User: How does a small protein grip a helical surface where exposed hydrophobic side chains lie among charged ones? The target is the ribosomal subunit interface protein, and the binder is a 93-residue minibinder.

Target sequence: MQVIVESKNLEVTKAIREFAEKQARKLSKLSGRITRIRLFLETIPKKRNDPHANTVTYEVEVPGKNVVITSKAVDMYEAIVAATNTAARRMRKQFEKKITKRRSKIEEE

Starting binder: MIRAILTLGGKEFEIILDDDEIAKKVQIDENHIMIIFFILDTITLLVTDKNLDIKAEFEIELSDEGAIFRHDFTMKFNGKKTPGQIEAQVINQ

A model of the two together, with the target as the first chain:
Amino acid sequence: MQVIVESKNLEVTKAIREFAEKQARKLSKLSGRITRIRLFLETIPKKRNDPHANTVTYEVEVPGKNVVITSKAVDMYEAIVAATNTAARRMRKQFEKKITKRRSKIEEE
Amino acid sequence: MIRAILTLGGKEFEIILDDDEIAKKVQIDENHIMIIFFILDTITLLVTDKNLDIKAEFEIELSDEGAIFRHDFTMKFNGKKTPGQIEAQVINQ
């Protein structure tokens, strides 16, 4: 599975890129059919606690189709997390993965 | 729900993440924030500065470690090497 992190401005640090890539790679646990994940990170320069200041777009590529989701948040780490969770939820619904199996492990412990 | 306790510089910071929450923040001091995330089966704890640079990062994979995780660490905190501890636990209802 290939992961590509892109950004439109210089405020996206190496730490943010590495965090984003690490979170995206966790999606491989949901489906082995994912071939590529591309993330687009964008920060709006003027921000004063703007809840839309940071945008993360996931493009998840599987054979035969692409899934695109977008999340926005007041900071980039929250945007990455929200986008990753939305992508995970979308993948479970579309591929009928047994997410219940993973949730059961959490609930049992 | 998930309970996380950060001990750093002799101070203790508690975050409780409810079942329907995916992220929560606590201000550690005027320059540092602790953030806890839950993604899939993994708890991630970050300590960042004002510029969102990561000063400490810990991951806990719940399916592999049971109910309690504890990790000792050292980080630069206001320019000084500071010992700390993170403890995280899945609390069943």
């Amino acid at each position: 599975m290939q992961v590509i992190v892109e950004s439109k401005n210089l405020e996206v640090t190496k730490a943010i890129r590495e965090f984003a890539e690490k979170q995206a790679r966790k999606l491989s646990k949901l489906s082995g059919r994912i071939t590529r994940i591309r993330l687009f990170l964008e920060t709006i320069p003027k921000k004063r606690n703007d809840p839309h200041a940071n945008t993360v777009t996931y493009e998840v590529e599987v054979p035969g189709k692409n899934v695109v989701i977008t999340s926005k948040a007041v900071d980039m780490y929250e945007a990455i997390v929200a986008a990753t969770n939305t992508a995970a939820r979308r993948m479970r619904k579309q591929f009928e993965k047994k997410i219940t199996k993973r949730r059961s492990k959490i609930e049992e412990e | 729900m998930i309970r996380a306790i950060l001990t750093l510089g002799g101070k203790e910071f508690e975050i409780i993440l409810d079942d329907d929450e995916i992220a929560k923040k606590v201000q550690i001091d005027e320059n540092h924030i602790m953030i806890i995330f839950f993604i899939l089966d993994t708890i991630t704890l970050l300590v960042t500065d004002k510029n969102l640079d990561i000063k400490a990062e810990f991951e806990i994979e719940l399916s592999d470690e049971g109910a309690i995780f504890r990790h000792d660490f050292t980080m630069k905190f206001n320019g000084k090497k500071t010992p700390g501890q993170i403890e995280a636990q899945v609390i069943n209802q």

Advisor: It has to cover the greasy parts without stranding charges away from water. Here, binder strands and loops face target helices bearing Phe19, Tyr77 and Val81, with lysines and acidic residues nearby. Every structure and outcome here is a computational prediction, not an assay result.

User: The first round is F37L. Binder strand residue Phe37 packs against the target's Phe19, Tyr77 and Val81. Where does the variant land relative to the start?

Advisor: Above it in predicted binding, so it becomes the current lead. Leu37 keeps those partners, and the smaller side chain may let the binder settle differently. Binder Asp41 gains a salt bridge to target Arg92, while binder Leu46 loses target Phe19.

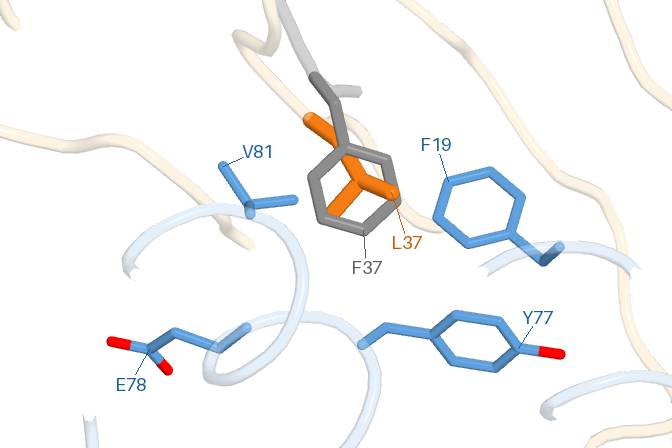
F37L near target Phe19, Tyr77, Glu78 and Val81, with the old side chain gray, the new one orange and target residues blue. Dashes in these pictures mark polar contacts in a single prediction; a bond that most other predictions lack is treated as absent in the text.

User: In L46A+I54L, binder strand residue Leu46 starts against target Tyr77, and loop residue Ile54 against Phe19 and Tyr77. Does the variant still hold on as well?

Advisor: No, it is predicted to hold far less well. No reliable pose emerges. Lost packing around the aromatic rings is plausible, but neither mutation can be singled out.

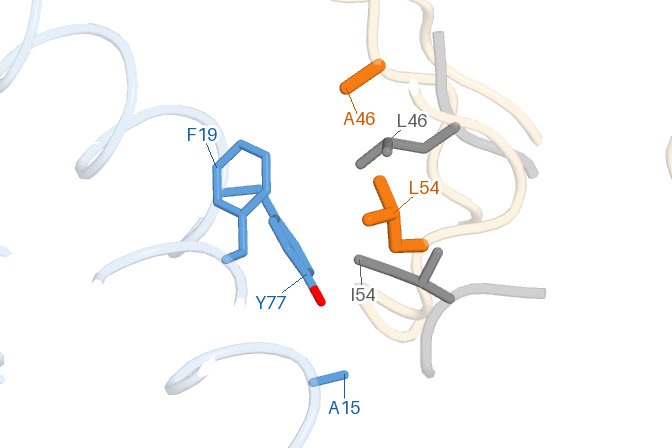
L46A+I54L near target Ala15, Phe19 and Tyr77.

User: What does F38Y+E59Q do to recognition? On the binder's strands, Phe38 hydrogen-bonds through its backbone to target Asn85, and Glu59 pairs with Lys22 and Lys26.

Advisor: Predicted recognition is essentially the same, and the lead stays. Tyr38 keeps the backbone bond and Gln59 hydrogen-bonds to Lys26, which may compensate for the lost salt bridges.

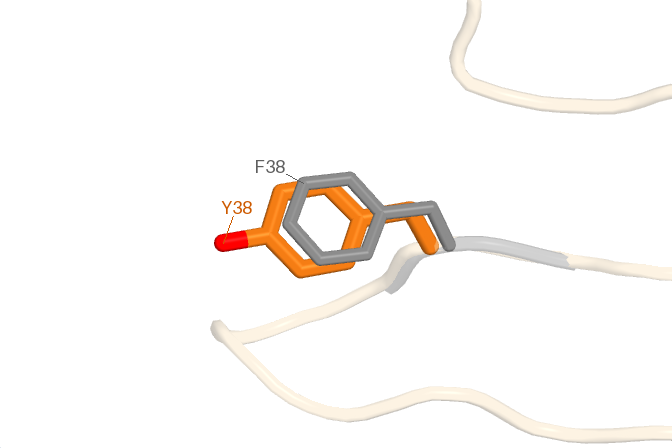
F38Y, with no target residue close enough to draw.

User: L46E replaces the binder leucine lying against target Tyr77. Would it bind weaker than the current lead, or stronger?

Advisor: Much weaker, the prediction says, with no dependable pose. A carboxylate is costly to bury and probably a poor substitute for leucine beside an aromatic ring.

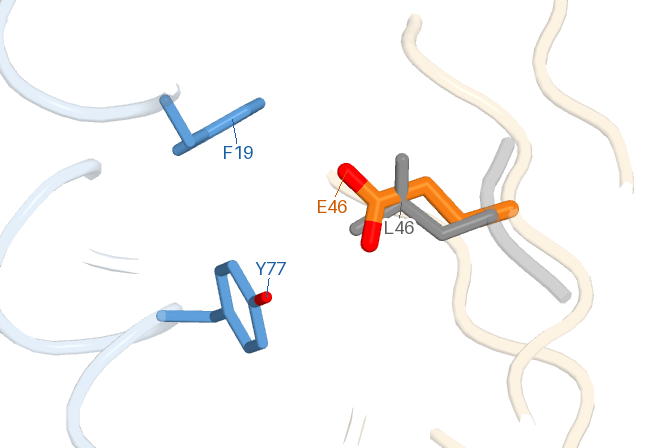
L46E laid onto the earlier design's pose, with target Phe19 and Tyr77.

User: D41N+L46R changes binder loop residue Asp41, paired with target Arg92, and again Leu46 on Tyr77. Does it leave binding unchanged?

Advisor: No, predicted binding falls sharply, and the binder cannot be placed with confidence. Losing Leu46 could suffice, as L46E suggests, so the effect of Asn41 is unknown.

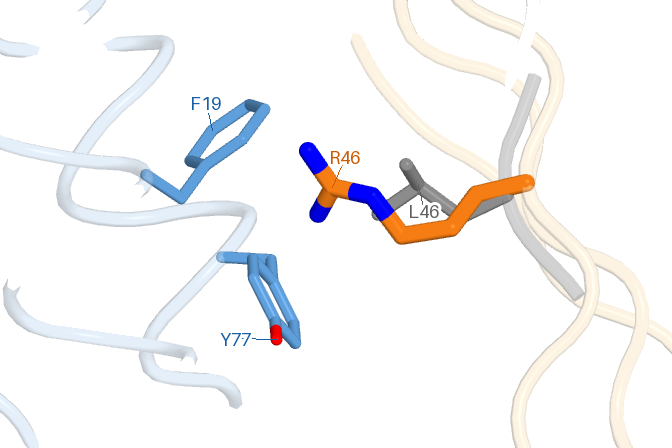
D41N+L46R at position 46, laid onto the earlier design's pose, with target Phe19 and Tyr77.

User: Binder Ile54 touches target Phe19 and Tyr77. Where does I54N land relative to the current lead?

Advisor: Far below it in predicted binding. Asn54 makes no lasting target contact, which suggests that the aromatic patch needs hydrophobic cover here.

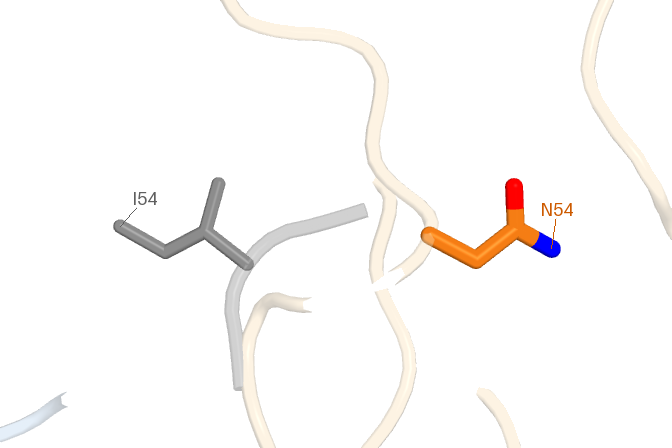
I54N with the old binder laid onto the new pose and no target residue close enough to draw.

User: I22V+L46N alters binder loop residue Ile22, resting on target Val81 and Ala82, along with Leu46 on Tyr77. Is the hold as good as before?

Advisor: No, the modelled hold is much poorer, and the pose is uncertain. Every replacement of Leu46 so far shares this result, so it is the likelier cause, though Val22 is untested alone.

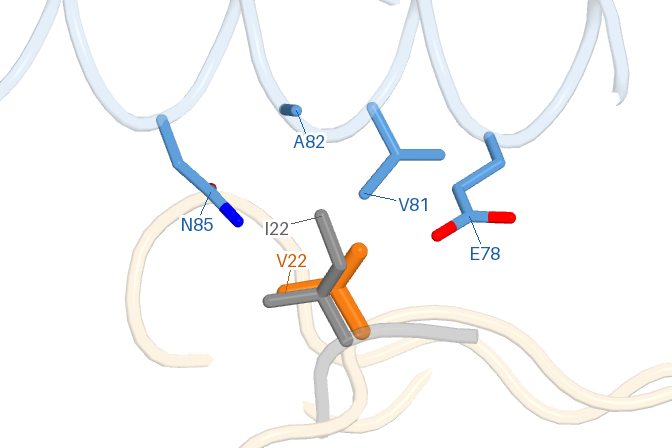
I22V, from I22V+L46N, near target Glu78, Val81, Ala82 and Asn85.

User: How does K25R+I39T affect recognition? On the binder's strands, Lys25 pairs with target Asp75, and Ile39 packs against Gln23, Val81 and Thr84.

Advisor: Predicted recognition improves, making this the current lead. Arg25 reaches both Asp75 and Glu78. Thr39 hydrogen-bonds to Gln23 and packs against it, Lys26 and Thr84. Better polar pairing may outweigh losses such as binder Asp41's bridge to Arg92, but the credit belongs to the pair.

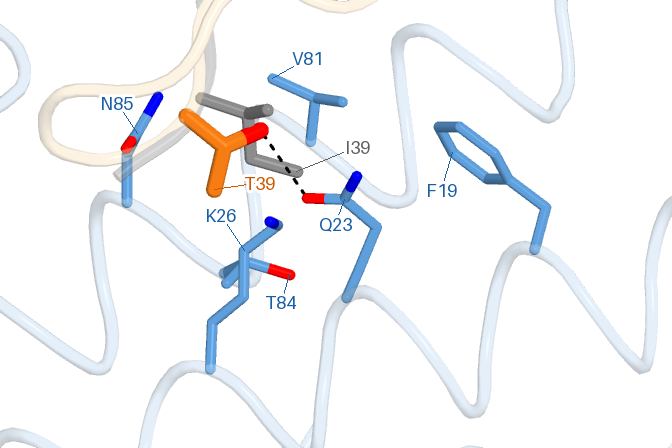
I39T, from K25R+I39T, near target Phe19, Gln23, Lys26, Val81, Thr84 and Asn85.

User: Binder strand residue Ile35 only grazes target Tyr77. Would I35R bind weaker or stronger?

Advisor: Stronger, by prediction, and it takes over as the current lead. Arg35 lies against Tyr77 and forms a salt bridge with Asp75, which binder Arg25 gives up. Arginine's long stem and charged tip probably suit this aromatic and acidic corner. Binder Leu46 also regains target Phe19, and binder Thr48 meets Tyr77.

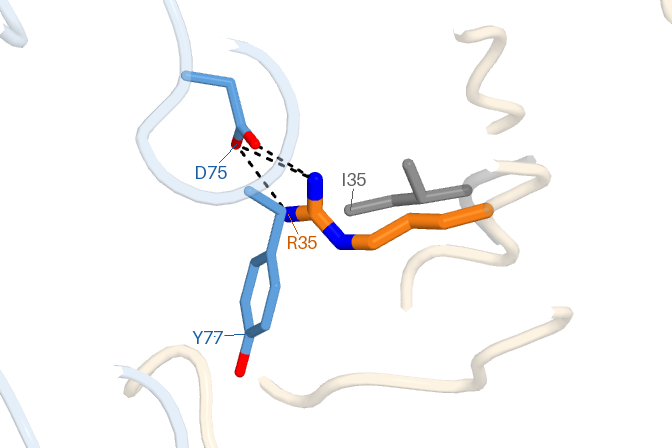
I35R near target Asp75 and Tyr77.

User: Does F38L leave binding unchanged? Binder Phe38 has that backbone bond to target Asn85.

Advisor: Yes, predicted binding is about level, so the lead stays. Leu38 keeps the bond, although binder Glu61 loses target Lys29. As with tyrosine, the backbone seems to matter more than the side chain.

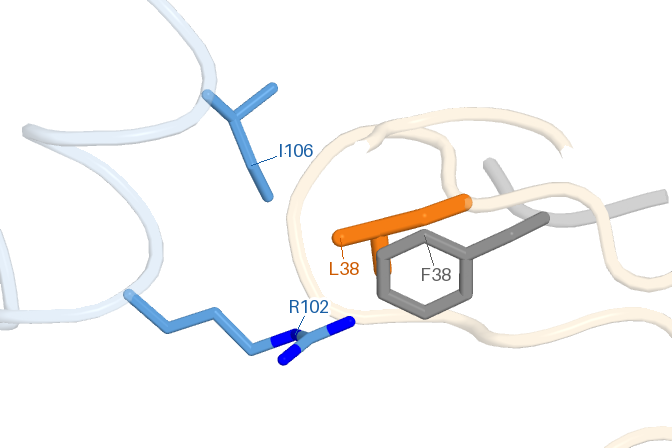
F38L with target Arg102 and Ile106.

User: E59D+E61V changes binder strand glutamates paired with target Lys26 and Lys29, respectively. Where does it land?

Advisor: Below the current lead in predicted binding. The shorter Asp59 pairs with Lys22 instead, Val61 has no stable partner, and binder Leu37 loses Tyr77. Poorer pairing with the lysines may contribute, but the mutations cannot be separated.

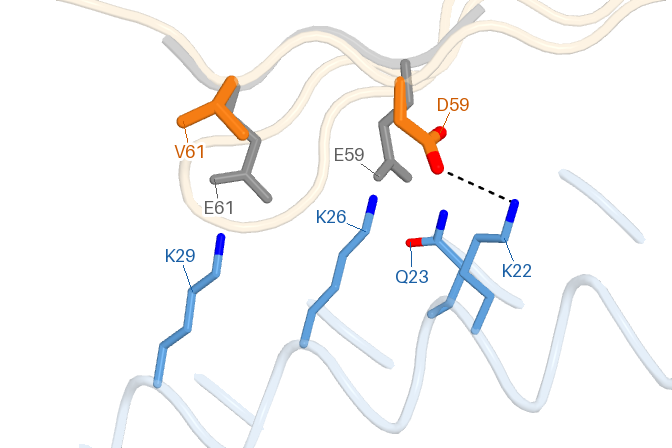
E59D+E61V near target Lys22, Gln23, Lys26 and Lys29.

User: Binder Leu37 now touches target Phe19, Tyr77, Glu78 and Val81. Does L37I hold on as well?

Advisor: No, it is expected to hold less well. Ile37 keeps only Phe19 and Val81, and binder Thr44 loses Phe19. Branching next to the backbone probably denies isoleucine the reach to Tyr77 that leucine and phenylalanine both have.

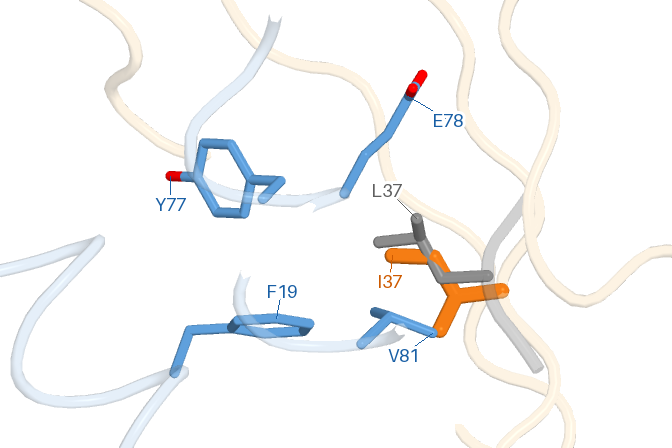
L37I near target Phe19, Tyr77, Glu78 and Val81.

User: And recognition with L46I+L52V? Binder Leu46 covers target Phe19 and Tyr77. Loop residue Leu52 packs against Ile16 and Tyr77, and its backbone hydrogen-bonds to Tyr77.

Advisor: Predicted recognition suffers. Ile46 keeps only Tyr77, while Val52 loses its partners and the hydrogen bond, merely brushing Thr13 and Ala15. Either change in branching could disturb the fit.

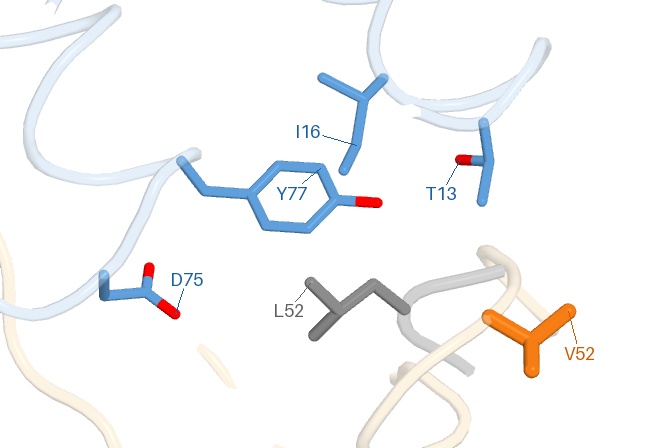
L52V, from L46I+L52V, near target Thr13, Ile16, Asp75 and Tyr77.

User: R25S+T39N replaces binder Arg25, paired with target Glu78, and Thr39, which bonds to Gln23 and touches Lys26 and Thr84. Weaker or stronger?

Advisor: Far weaker, as modelled. Ser25 has no lasting contact. Asn39 still bonds to Gln23 and packs on Val81 and Thr84, while binder Leu37 loses Glu78 and Leu46 loses Phe19. The missing salt bridge is a plausible cause, though neither mutation is isolated.

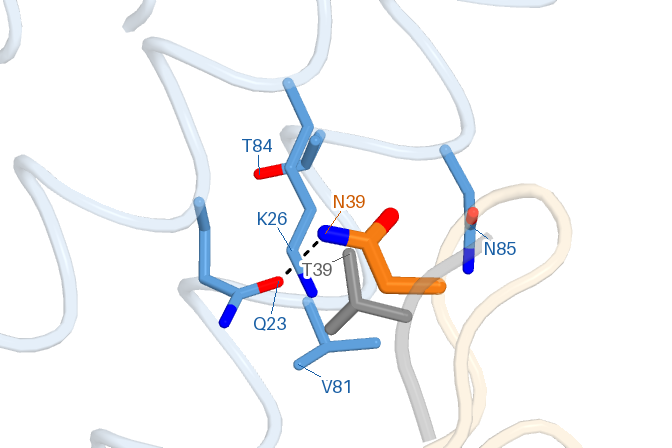
T39N, from R25S+T39N, near target Gln23, Lys26, Val81, Thr84 and Asn85.

User: Binder strand residue Thr48 rests against target Tyr77. Does T48V leave binding unchanged?

Advisor: No, predicted binding goes down. Val48 still touches Tyr77, but binder Leu37 and Leu52 stop packing against it. The contacts do not explain why swapping a hydroxyl for a methyl has that effect.

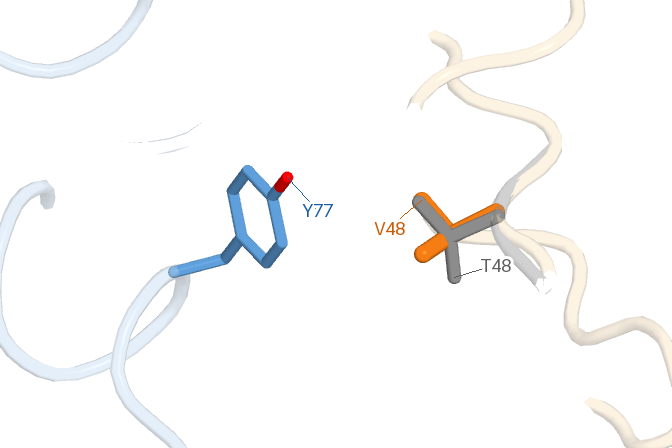
T48V beside target Tyr77.

User: L52A trims the binder leucine that packs on target Ile16 and Tyr77 and bonds to Tyr77 through its backbone. Where does it land?

Advisor: On par in predicted binding, so the lead stays. Ala52 stops packing on Tyr77 but keeps Ile16 and the hydrogen bond. That bond, absent in the Val52 variant, may matter more than bulk.

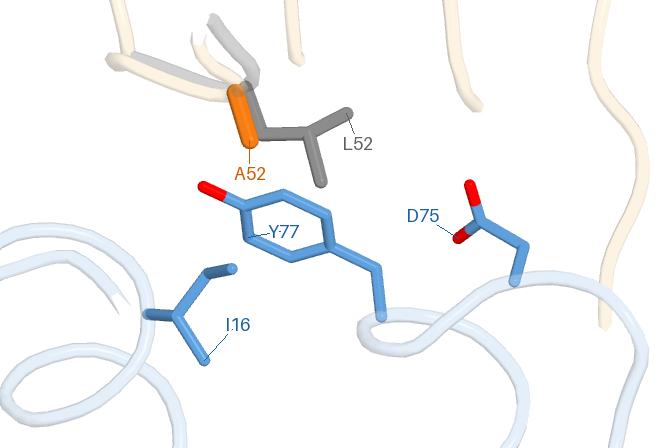
L52A near target Ile16, Asp75 and Tyr77.

User: Which design comes out best overall?

Advisor: The one carrying K25R+I35R+F37L+I39T. It is predicted to bind far better than the start, with a confidently modelled interface.

Final binder: MIRAILTLGGKEFEIILDDDEIAKRVQIDENHIMRILFTLDTITLLVTDKNLDIKAEFEIELSDEGAIFRHDFTMKFNGKKTPGQIEAQVINQ

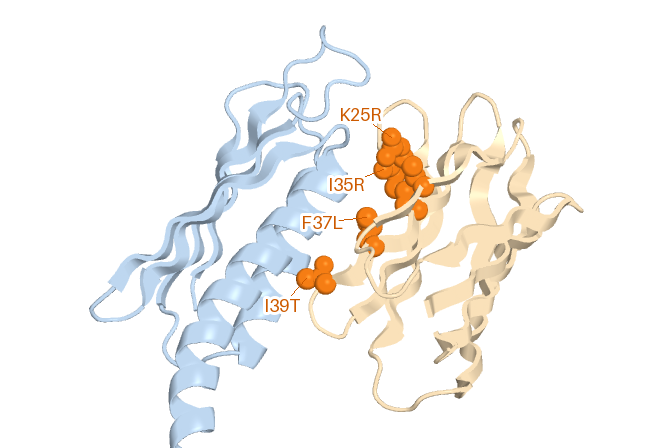
The whole final complex, with the target pale blue, the binder pale orange and side chains that differ from the start as orange spheres.

User: What does this target want from a binder?

Advisor: The predictions favor closely fitted hydrophobic cover over target Phe19, Tyr77 and Val81, supplied by binder Leu37, Leu46 and Ile54, with Thr48 alongside. Binder Ile22 and Leu40 extend the packing to target Ala82, Leu30 and Ala88.

Around that core, they favor complementary polar groups: binder Arg35 and Arg25 for target Asp75 and Glu78, Thr39 for Gln23, and glutamates at 57, 59 and 61 facing Lys22, Lys26 and Lys29. Binder positions 38 and 52 offer backbone hydrogen bonds to target Asn85 and Tyr77, and tolerate some side-chain variation.

They disfavor replacing binder Leu46, especially with small or polar residues, as well as asparagine at 54, isoleucine at 37 and valine at 48. The paired changes that strip charge from binder position 25 or 61 also fare worse in the predictions.